# Mutating an antibody Fv against a Brevundimonas TNase-like protein

An arginine reached by both antibody chains is the most distinctive residue of this site on the TNase-like domain-containing protein from Brevundimonas. Every structure and binding outcome here is computed, and none is measured.

Target sequence: MSAVVLICATLLMSDGDSGRCVTADGERHRVRLAGIDAGEVAPFTRCRQRPDVWACSPVARSTASAATARARQLASAGARCTITDTDRYRRSVAGCTVRGRDLGAQLVREGLAISETNFGDPYRREENAARRERRGVWR

Starting Fv: VH: QVQLVQSGAEVKKPGASVKVSCKASGYNFLLYFTEWVRQAPRQGLEWMGEINPNFGKIRLNQKFKDRVTMTRDTSTSTVYMELSSLRSEDTAVYYCARMNETGELDYWGQGTLVTVSS VL: DIVMTQTPLSLSVTPGQPASISCRSSQSLVDPDGDIALYWYLHKPGQPPQLLIYEASNRYSGVPDRFSGSGSGTDFTLKISRVEAEDVGVYYCMQSLVYTSTFGGGTKVEIK

Predicted structure:
């Protein structure tokens, strides 16, 4: 069975790891970027400063805002999202590419999201680079 | 254009099973959860469970987890709900519904009356 | 599971007068995107339930503007500004925040 691929004319990011895919025919589908965790904006404020630190510090909140803004900028040209799972909120868990580049990888590389260790730590190399360069949440 | 058409009414004896079908049309069947809701006489609406047709993954109300299964046929865009070990209190109208991306049940099947009597 | 508590159990309303129905959840219905996973349905005998309000306050297409929803967090209200004969039926709130969706117990609205 083939994985379902959403071709998003627009990917409307609501925060750094979540958004809506709007197809060319106007269908809307909730998407969560697979394998990353970006900070959340209000009213939900569960912040992750580091893989093992849960705090809503000023650094964590400002990084979450930057992640949201950057995700919107990167996704402005539309996206190709491959659905791999569904989460407990019934969102499509997907890997998304924008202009052929992995959106999640880019956010992690910039220190604007962390790689999820719960399932394979898929962006470990990108996260290590962000840590070495003290980007975003690693400042 | 979105339409959910269910199989017809059923009369069953206690201990039997029933399988209700729900054929979807007018939308991308694989991208929307299909929900099952029932109403017994003089009772409220009761959520039974759902299926993600893309993966065939189901999630069930714990009350039914040992007696309900759900399957789908992607070639006919049809969902099936099977309730086993029927009891008289399972007499109800059974509905399928599409869950929209914002979480609402926007389109409903016409309902299937299942009567369990000895 | 998230418990949904509806009050009153029934309403008898003079035509043209307002009606108000309360729904309370056992926990917040705000999802990770900040949207409210609370929905209102009207169920008339012999028909499938019909959607009235989604995300607590948005009227579904074709629903008259005399229906309005409000609330946040755990307390929600459906209002009918002027009840008409066609509004008779049982009203249900529902949450779909997480996959174990749950309905309120229902509120029967009838004309006196």
């Amino acid at each position: 069975m083939s994985a379902v691929v959403l071709i998003c004319a627009t990917l409307l990011m609501s925060d750094g790891d979540s958004g809506r895919c709007v197809t060319a025919d106007g269908e809307r589908h909730r998407v969560r970027l697979a394998g990353i965790d970006a900070g959340e904006v209000a009213p939900f404020t569960r912040c992750r400063q580091r893989p093992d630190v849960w705090a809503c510090s000023p650094v964590a909140r400002s990084t979450a805002s930057a992640a949201t803004a950057r995700a919107r900028q990167l996704a402005s040209a539309g996206a190709r999202c491959t659905i791999t799972d569904t989460d407990r909120y019934r969102r499509s868990v997907a890997g998304c590419t924008v202009r052929g580049r992995d959106l999640g990888a880019q956010l992690v590389r910039e220190g604007l999201a962390i790689s999820e260790t719960n399932f394979g730590d898929p962006y470990r190399r990108e996260e290590n680079a962000a840590r070495r360069e003290r980007r975003g949440v690693w400042r | 254009q979105v339409q959910l058409v269910q199989s017809g009414a059923e009369v069953k004896k206690p201990g039997a099973s029933v399988k209700v079908s729900c054929k979807a049309s007018g939308y991308n069947f694989l991208l929307y959860f299909t929900e099952w809701v029932r109403q017994a006489p003089r009772q409220g609406l009761e959520w039974m469970g759902e299926i993600n047709p893309n993966f065939g993954k189901i999630r069930l109300n714990q009350k039914f987890k040992d007696r309900v299964t759900m399957t789908r046929d992607t070639s006919t865009s049809t969902v099936y709900m099977e309730l086993s070990s029927l009891r008289s209190e399972d007499t109800a109208v059974y509905y399928c519904a599409r869950m929209n991306e914002t979480g609402e049940l926007d389109y409903w099947g016409q309902g299937t009356l299942v009567t369990v009597s000895s | 599971d998230i418990v949904m508590t509806q009050t009153p159990l029934s309403l008898s309303v003079t035509p043209g007068q307002p009606a108000s129905i309360s729904c309370r959840s056992s926990q917040s219905l705000v999802d990770p995107d900040g949207d409210i996973a609370l929905y209102w349905y009207l169920h008339k005998p012999g028909q499938p339930p019909q959607l009235l309000i989604y995300e607590a306050s948005n009227r579904y297409s074709g629903v008259p503007d005399r229906f309005s929803g409000s609330g946040s967090g755990t307390d929600f209200t459906l209002k009918i500004s002027r009840v008409e004969a066609e509004d008779v039926g049982v009203y249900y709130c529902m949450q779909s925040l997480v996959y174990t969706s749950t309905f309120g117990g229902g509120t029967k609205v009838e004309i006196k």

HC and LC mark the binder's heavy and light chains, and numbering runs sequentially along each chain. At the start, that arginine, target Arg90, forms a salt bridge with HC Glu50, lies against HC Phe33 and Met99, and hydrogen-bonds to the third LC loop.

Trial 1. The binder receives HC N54V + LC S101I, and the predicted outcome is a large decline in binding. HC Asn54 rests against target Val4, while LC Ser101 hydrogen-bonds to target Arg90. Isoleucine has no hydroxyl for that bond, a possible cause, but the mutant cannot be placed reliably on the target.

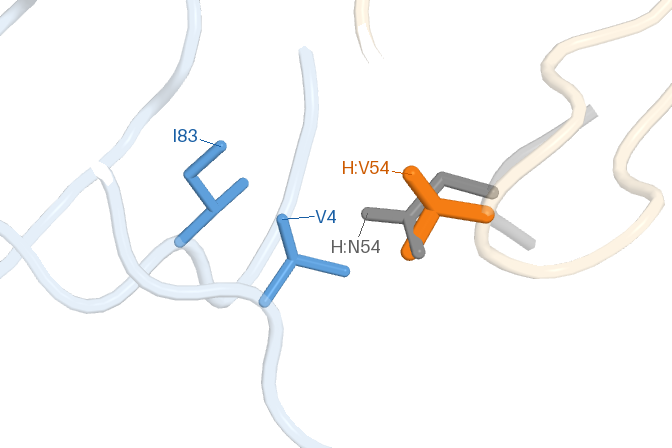
HC N54V is shown near target Val4 and Ile83, with the old side chain gray, the new one orange and target residues blue. In every panel, a dashed line is a polar contact in that particular model; only those that persist from model to model count as bonds in the text.

Trial 2. Variant HC Y32H + F33P + E35D has lower predicted affinity than the best design so far. HC His32 trades packing on target His29 for a hydrogen bond to target Glu27, and HC Asp35 gains a salt bridge with target Arg90. However, proline gives up the contacts of HC Phe33 with target Thr86 and Arg90, which may outweigh those gains.

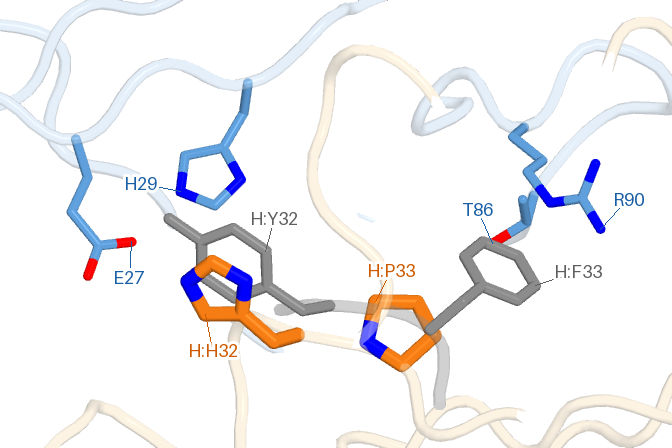
HC Y32H + F33P is shown with target Glu27, His29, Thr86 and Arg90.

Trial 3. With HC F55Y + LC P32I, predicted binding worsens greatly. HC Phe55 lies across target Ile83, Thr84 and Asp85, and LC Pro32 meets target Tyr89 and Arg91. An added hydroxyl or a less rigid loop might disturb these fits, but the mutant's position is too uncertain to tell.

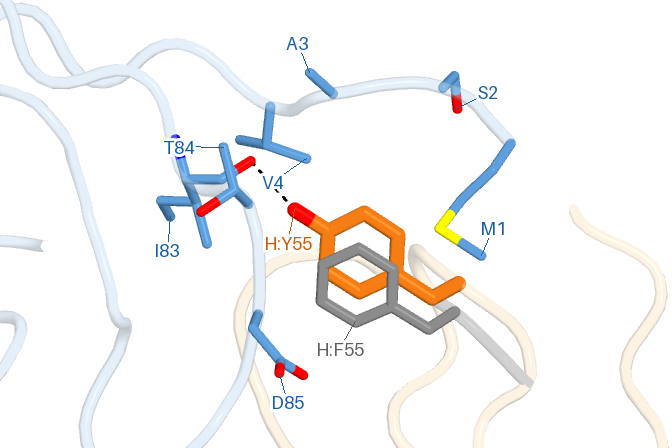
HC F55Y is shown with target Val4, Ile83, Thr84 and Asp85.

Trial 4. The HC E101W + LC D33L + LC L97Y form is predicted to perform worse than the best design so far. Originally, HC Glu101 pairs with target Arg20, LC Asp33 hydrogen-bonds to target Ser14, and LC Leu97 touches target Tyr89. Replacing acids with hydrophobic groups may suit this arginine-rich surface poorly, though the new contacts are unresolved.

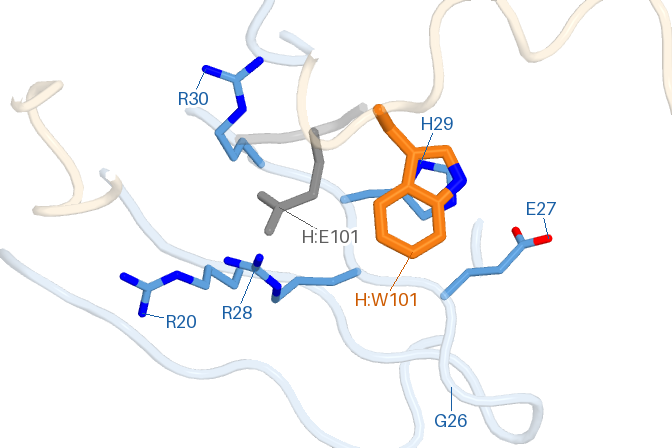
HC E101W is shown with target Arg20, Arg28 and Arg30.

Trial 5. The binder receives HC N54F + M99Y, and the computed outcome is a steep decline in binding. Aromatic rings replace HC Asn54, next to target Val4, and HC Met99, next to target Arg90. Crowding is plausible, but no dependable model of the complex shows it.

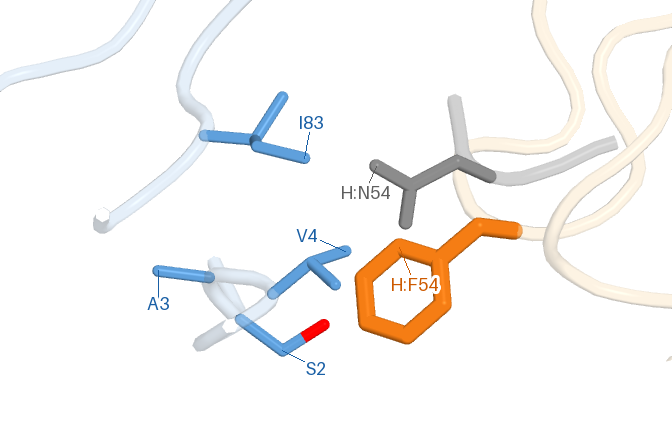
HC N54F is shown with target Ser2, Ala3, Val4 and Ile83.

Trial 6. Variant HC M99L + HC E101T + LC V98T has higher predicted affinity than the best design so far. HC Leu99 only grazes target Arg90, where methionine packed. HC Thr101 gives up the salt bridge to target Arg20, which LC Glu55 takes over, and hydrogen-bonds to the backbone of target Arg28. LC Thr98 keeps valine's packing on target Tyr89 and bonds to the backbone of target Arg88. Small hydroxyl side chains may suit these accessible backbone groups, although no mutation is tested alone. All three are carried forward.

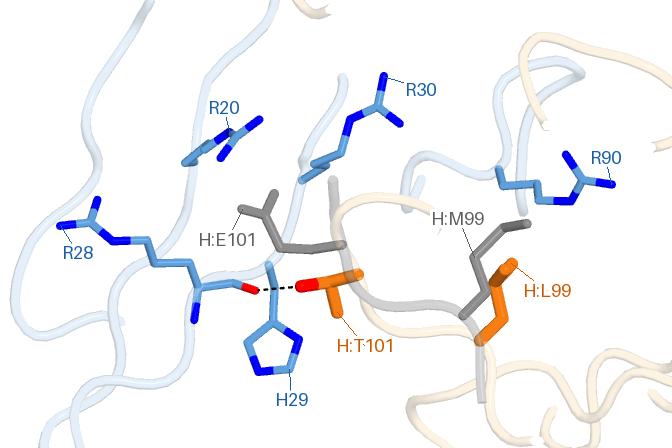
HC M99L + E101T is shown with target Arg20, Arg28, Arg30 and Arg90.

Trial 7. With LC D31E + D35E + T98N, modelled binding worsens sharply. LC Asp31 and Asp35 pair with target Arg30 and Arg20, respectively. Glutamate keeps the charge but adds length, while asparagine removes the branched shape that LC Thr98 offers target Tyr89. Geometry may therefore matter, but the mutant has no trustworthy placement.

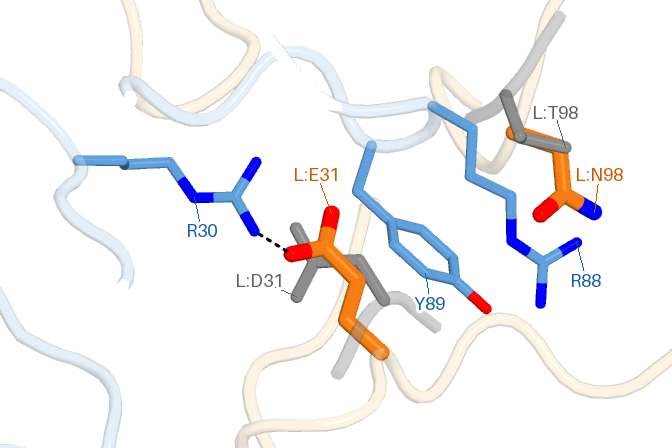
LC D31E + T98N is shown with target Arg30, Arg88 and Tyr89.

Trial 8. The HC N54V + LC S28I + LC T100Q form is predicted to perform far worse than the best design so far. Locally, little changes: HC Val54 still meets target Val4, LC Gln100 still skims target Arg90, and LC Ile28 loses only a marginal contact. The damage may be indirect, since HC Phe33 loses its packing on target Arg90 and HC Asn52 its hydrogen bond to target Thr86.

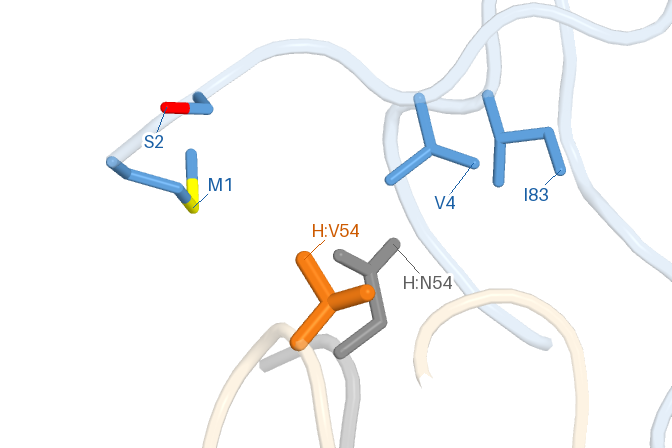
HC N54V is shown with target Met1, Ser2, Val4 and Ile83.

Trial 9. The binder receives HC N100P + LC Y99E, and the predicted outcome is a large improvement in binding. HC position 100 makes no lasting target contact before or after. LC Tyr99 packs against target Arg88 and shares a backbone hydrogen bond with it, whereas glutamate merely brushes target Arg88 and Arg90. These contacts do not explain the gain. Proline may stiffen its loop, where HC Thr101 now packs against target Arg30, and glutamate may complement the nearby positive charge. Both mutations are kept.

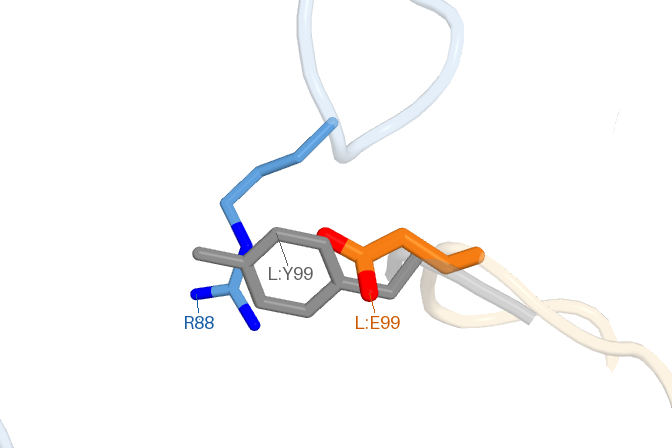
LC Y99E is shown with target Arg88.

Trial 10. Variant HC F55L + LC E55R has lower computed affinity than the best design so far. HC Leu55 keeps contact with target Asp85 but loses the ring's reach to target Ile83 and Thr84. LC Arg55 turns a salt bridge with target Arg20 into a meeting of positive charges. Either change could account for the decline.

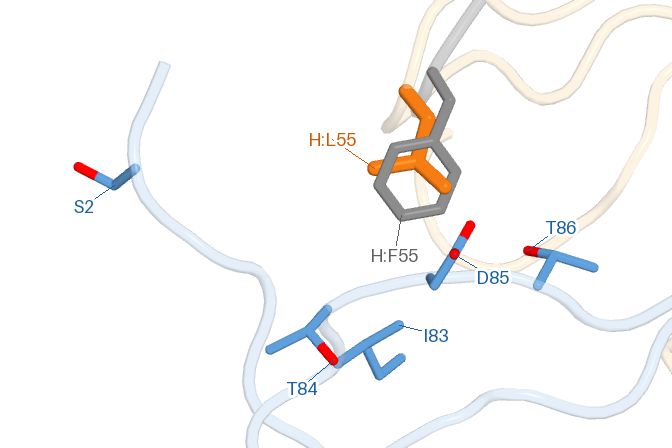
HC F55L is shown with target Ile83, Thr84 and Asp85.

Trial 11. With HC F33L + LC T100E, predicted binding worsens. HC Leu33 still lies against target Arg90 but no longer reaches target Thr86. LC Glu100, like the threonine before it, hardly touches target Arg90, so the added charge seems to offer little compensation. HC Arg98 also loses its salt bridge with target Glu27.

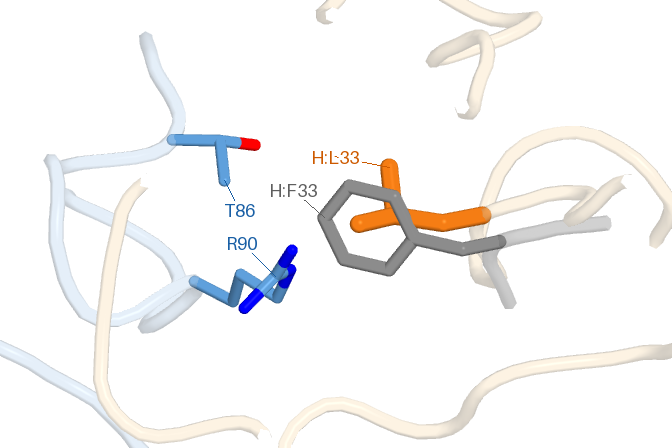
HC F33L is shown with target Thr86 and Arg90.

Trial 12. The HC L31M + HC F55H + LC D35T form is expected to bind worse than the best design so far. HC Met31 adds target Ile83 to leucine's contacts, but HC His55 leaves the target's Ile83 to Asp85 stretch for target Met1. LC Thr35 offers target Arg20 a hydrogen bond in place of a salt bridge. The losses plausibly exceed the extra packing.

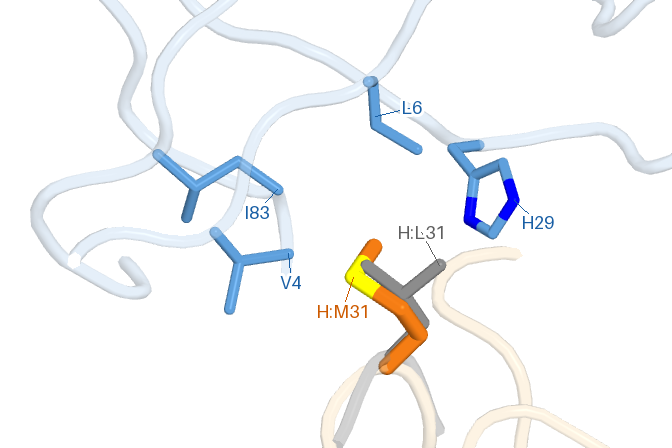
HC L31M is shown with target Val4, Leu6, His29 and Ile83.

Trial 13. The binder receives HC F33V + HC T101S + LC E99D, and the modelled outcome is a decline in binding. HC Val33 loses the ring's contacts with target Thr86 and Arg90. HC Ser101 preserves threonine's bonds to target Arg30 but not its packing on target Arg90. LC Asp99 gains a salt bridge with target Arg88, apparently too little to offset the lost packing.

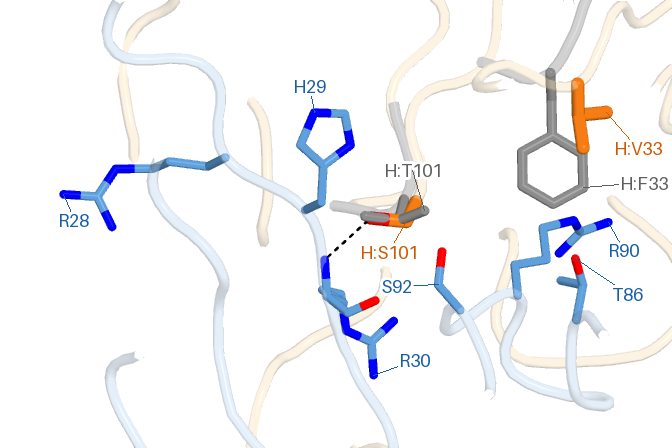
HC F33V + T101S is shown with target Arg30, Thr86 and Arg90.

Trial 14. Variant HC F33R + F55Y has lower predicted affinity than the best design so far. HC Arg33 hydrogen-bonds to target Thr86 and still packs against target Arg90, but brings a like charge beside it. HC Tyr55 shifts from the target's Ile83 to Asp85 stretch to target Met1. Repulsion and displaced packing may both contribute.

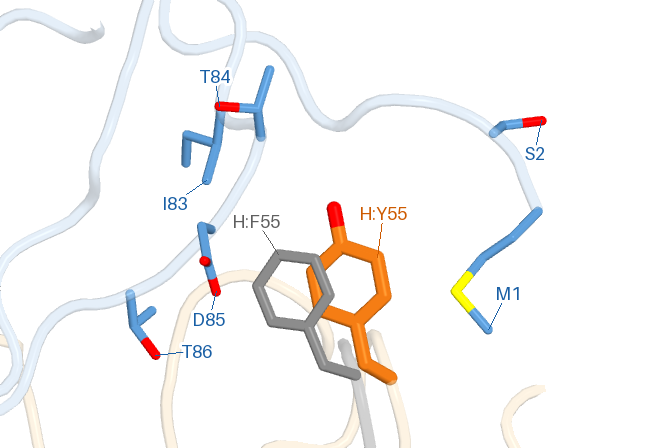
HC F55Y is shown with target Met1, Ile83, Thr84 and Asp85.

Trial 15. With HC E50W + LC S96E + LC T98K, predicted binding worsens greatly. Tryptophan removes the salt bridge and packing between HC Glu50 and target Arg90. LC Glu96 supplies its own bridge to that arginine in place of a backbone hydrogen bond, while LC Lys98 keeps threonine's contacts but puts positive charge near target Arg88. The new bridge apparently cannot make up for these changes.

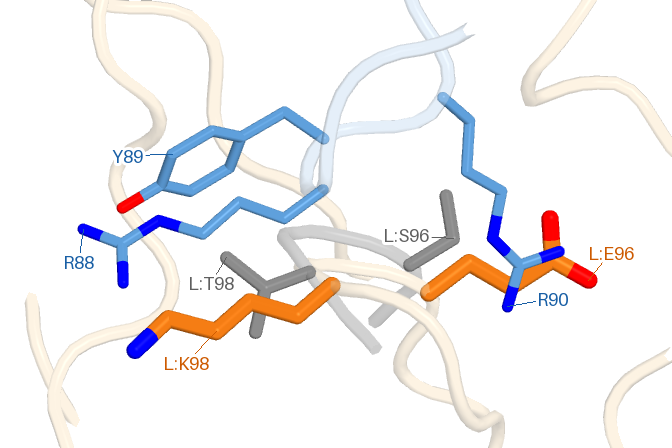
LC S96E + T98K is shown with target Arg88, Tyr89 and Arg90.

The best design overall comes from trial 9 and carries HC M99L + N100P + E101T with LC V98T + Y99E. It is predicted to bind far better than the start, and its interface is modelled with confidence.

Final Fv: VH: QVQLVQSGAEVKKPGASVKVSCKASGYNFLLYFTEWVRQAPRQGLEWMGEINPNFGKIRLNQKFKDRVTMTRDTSTSTVYMELSSLRSEDTAVYYCARLPTTGELDYWGQGTLVTVSS VL: DIVMTQTPLSLSVTPGQPASISCRSSQSLVDPDGDIALYWYLHKPGQPPQLLIYEASNRYSGVPDRFSGSGSGTDFTLKISRVEAEDVGVYYCMQSLTETSTFGGGTKVEIK

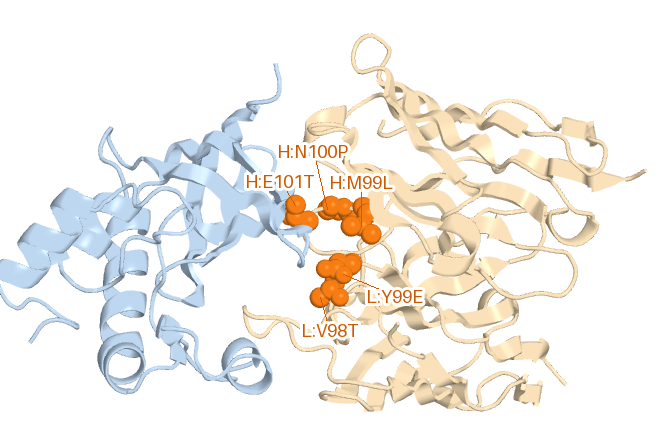
The final complex is shown with the target pale blue, the binder pale orange and the side chains that differ from the start as orange spheres.

The predictions favor surrounding target Arg90 with an aromatic ring at HC Phe33, an acid at HC Glu50, and hydrogen bonds from LC Ser101 and the nearby LC backbone. They also favor acids facing the other arginines: LC Asp31 and Asp33 at target Arg30, and LC Asp35 and Glu55 at target Arg20. Hydrophobic packing comes from HC Leu30 and Leu31 near target Val4, and from HC Phe55 along target Ile83 to Asp85. The improved designs add threonines at HC 101 and LC 98, leucine and proline at HC 99 and 100, and an acid at LC 99.

Because mutations always come in groups, each individual preference is an inference. Still, every variant replacing HC Phe33, Asn54 or Phe55 is predicted to bind less well. The models also argue against adding positive charge beside target arginines, and against giving up close packing for an extra salt bridge.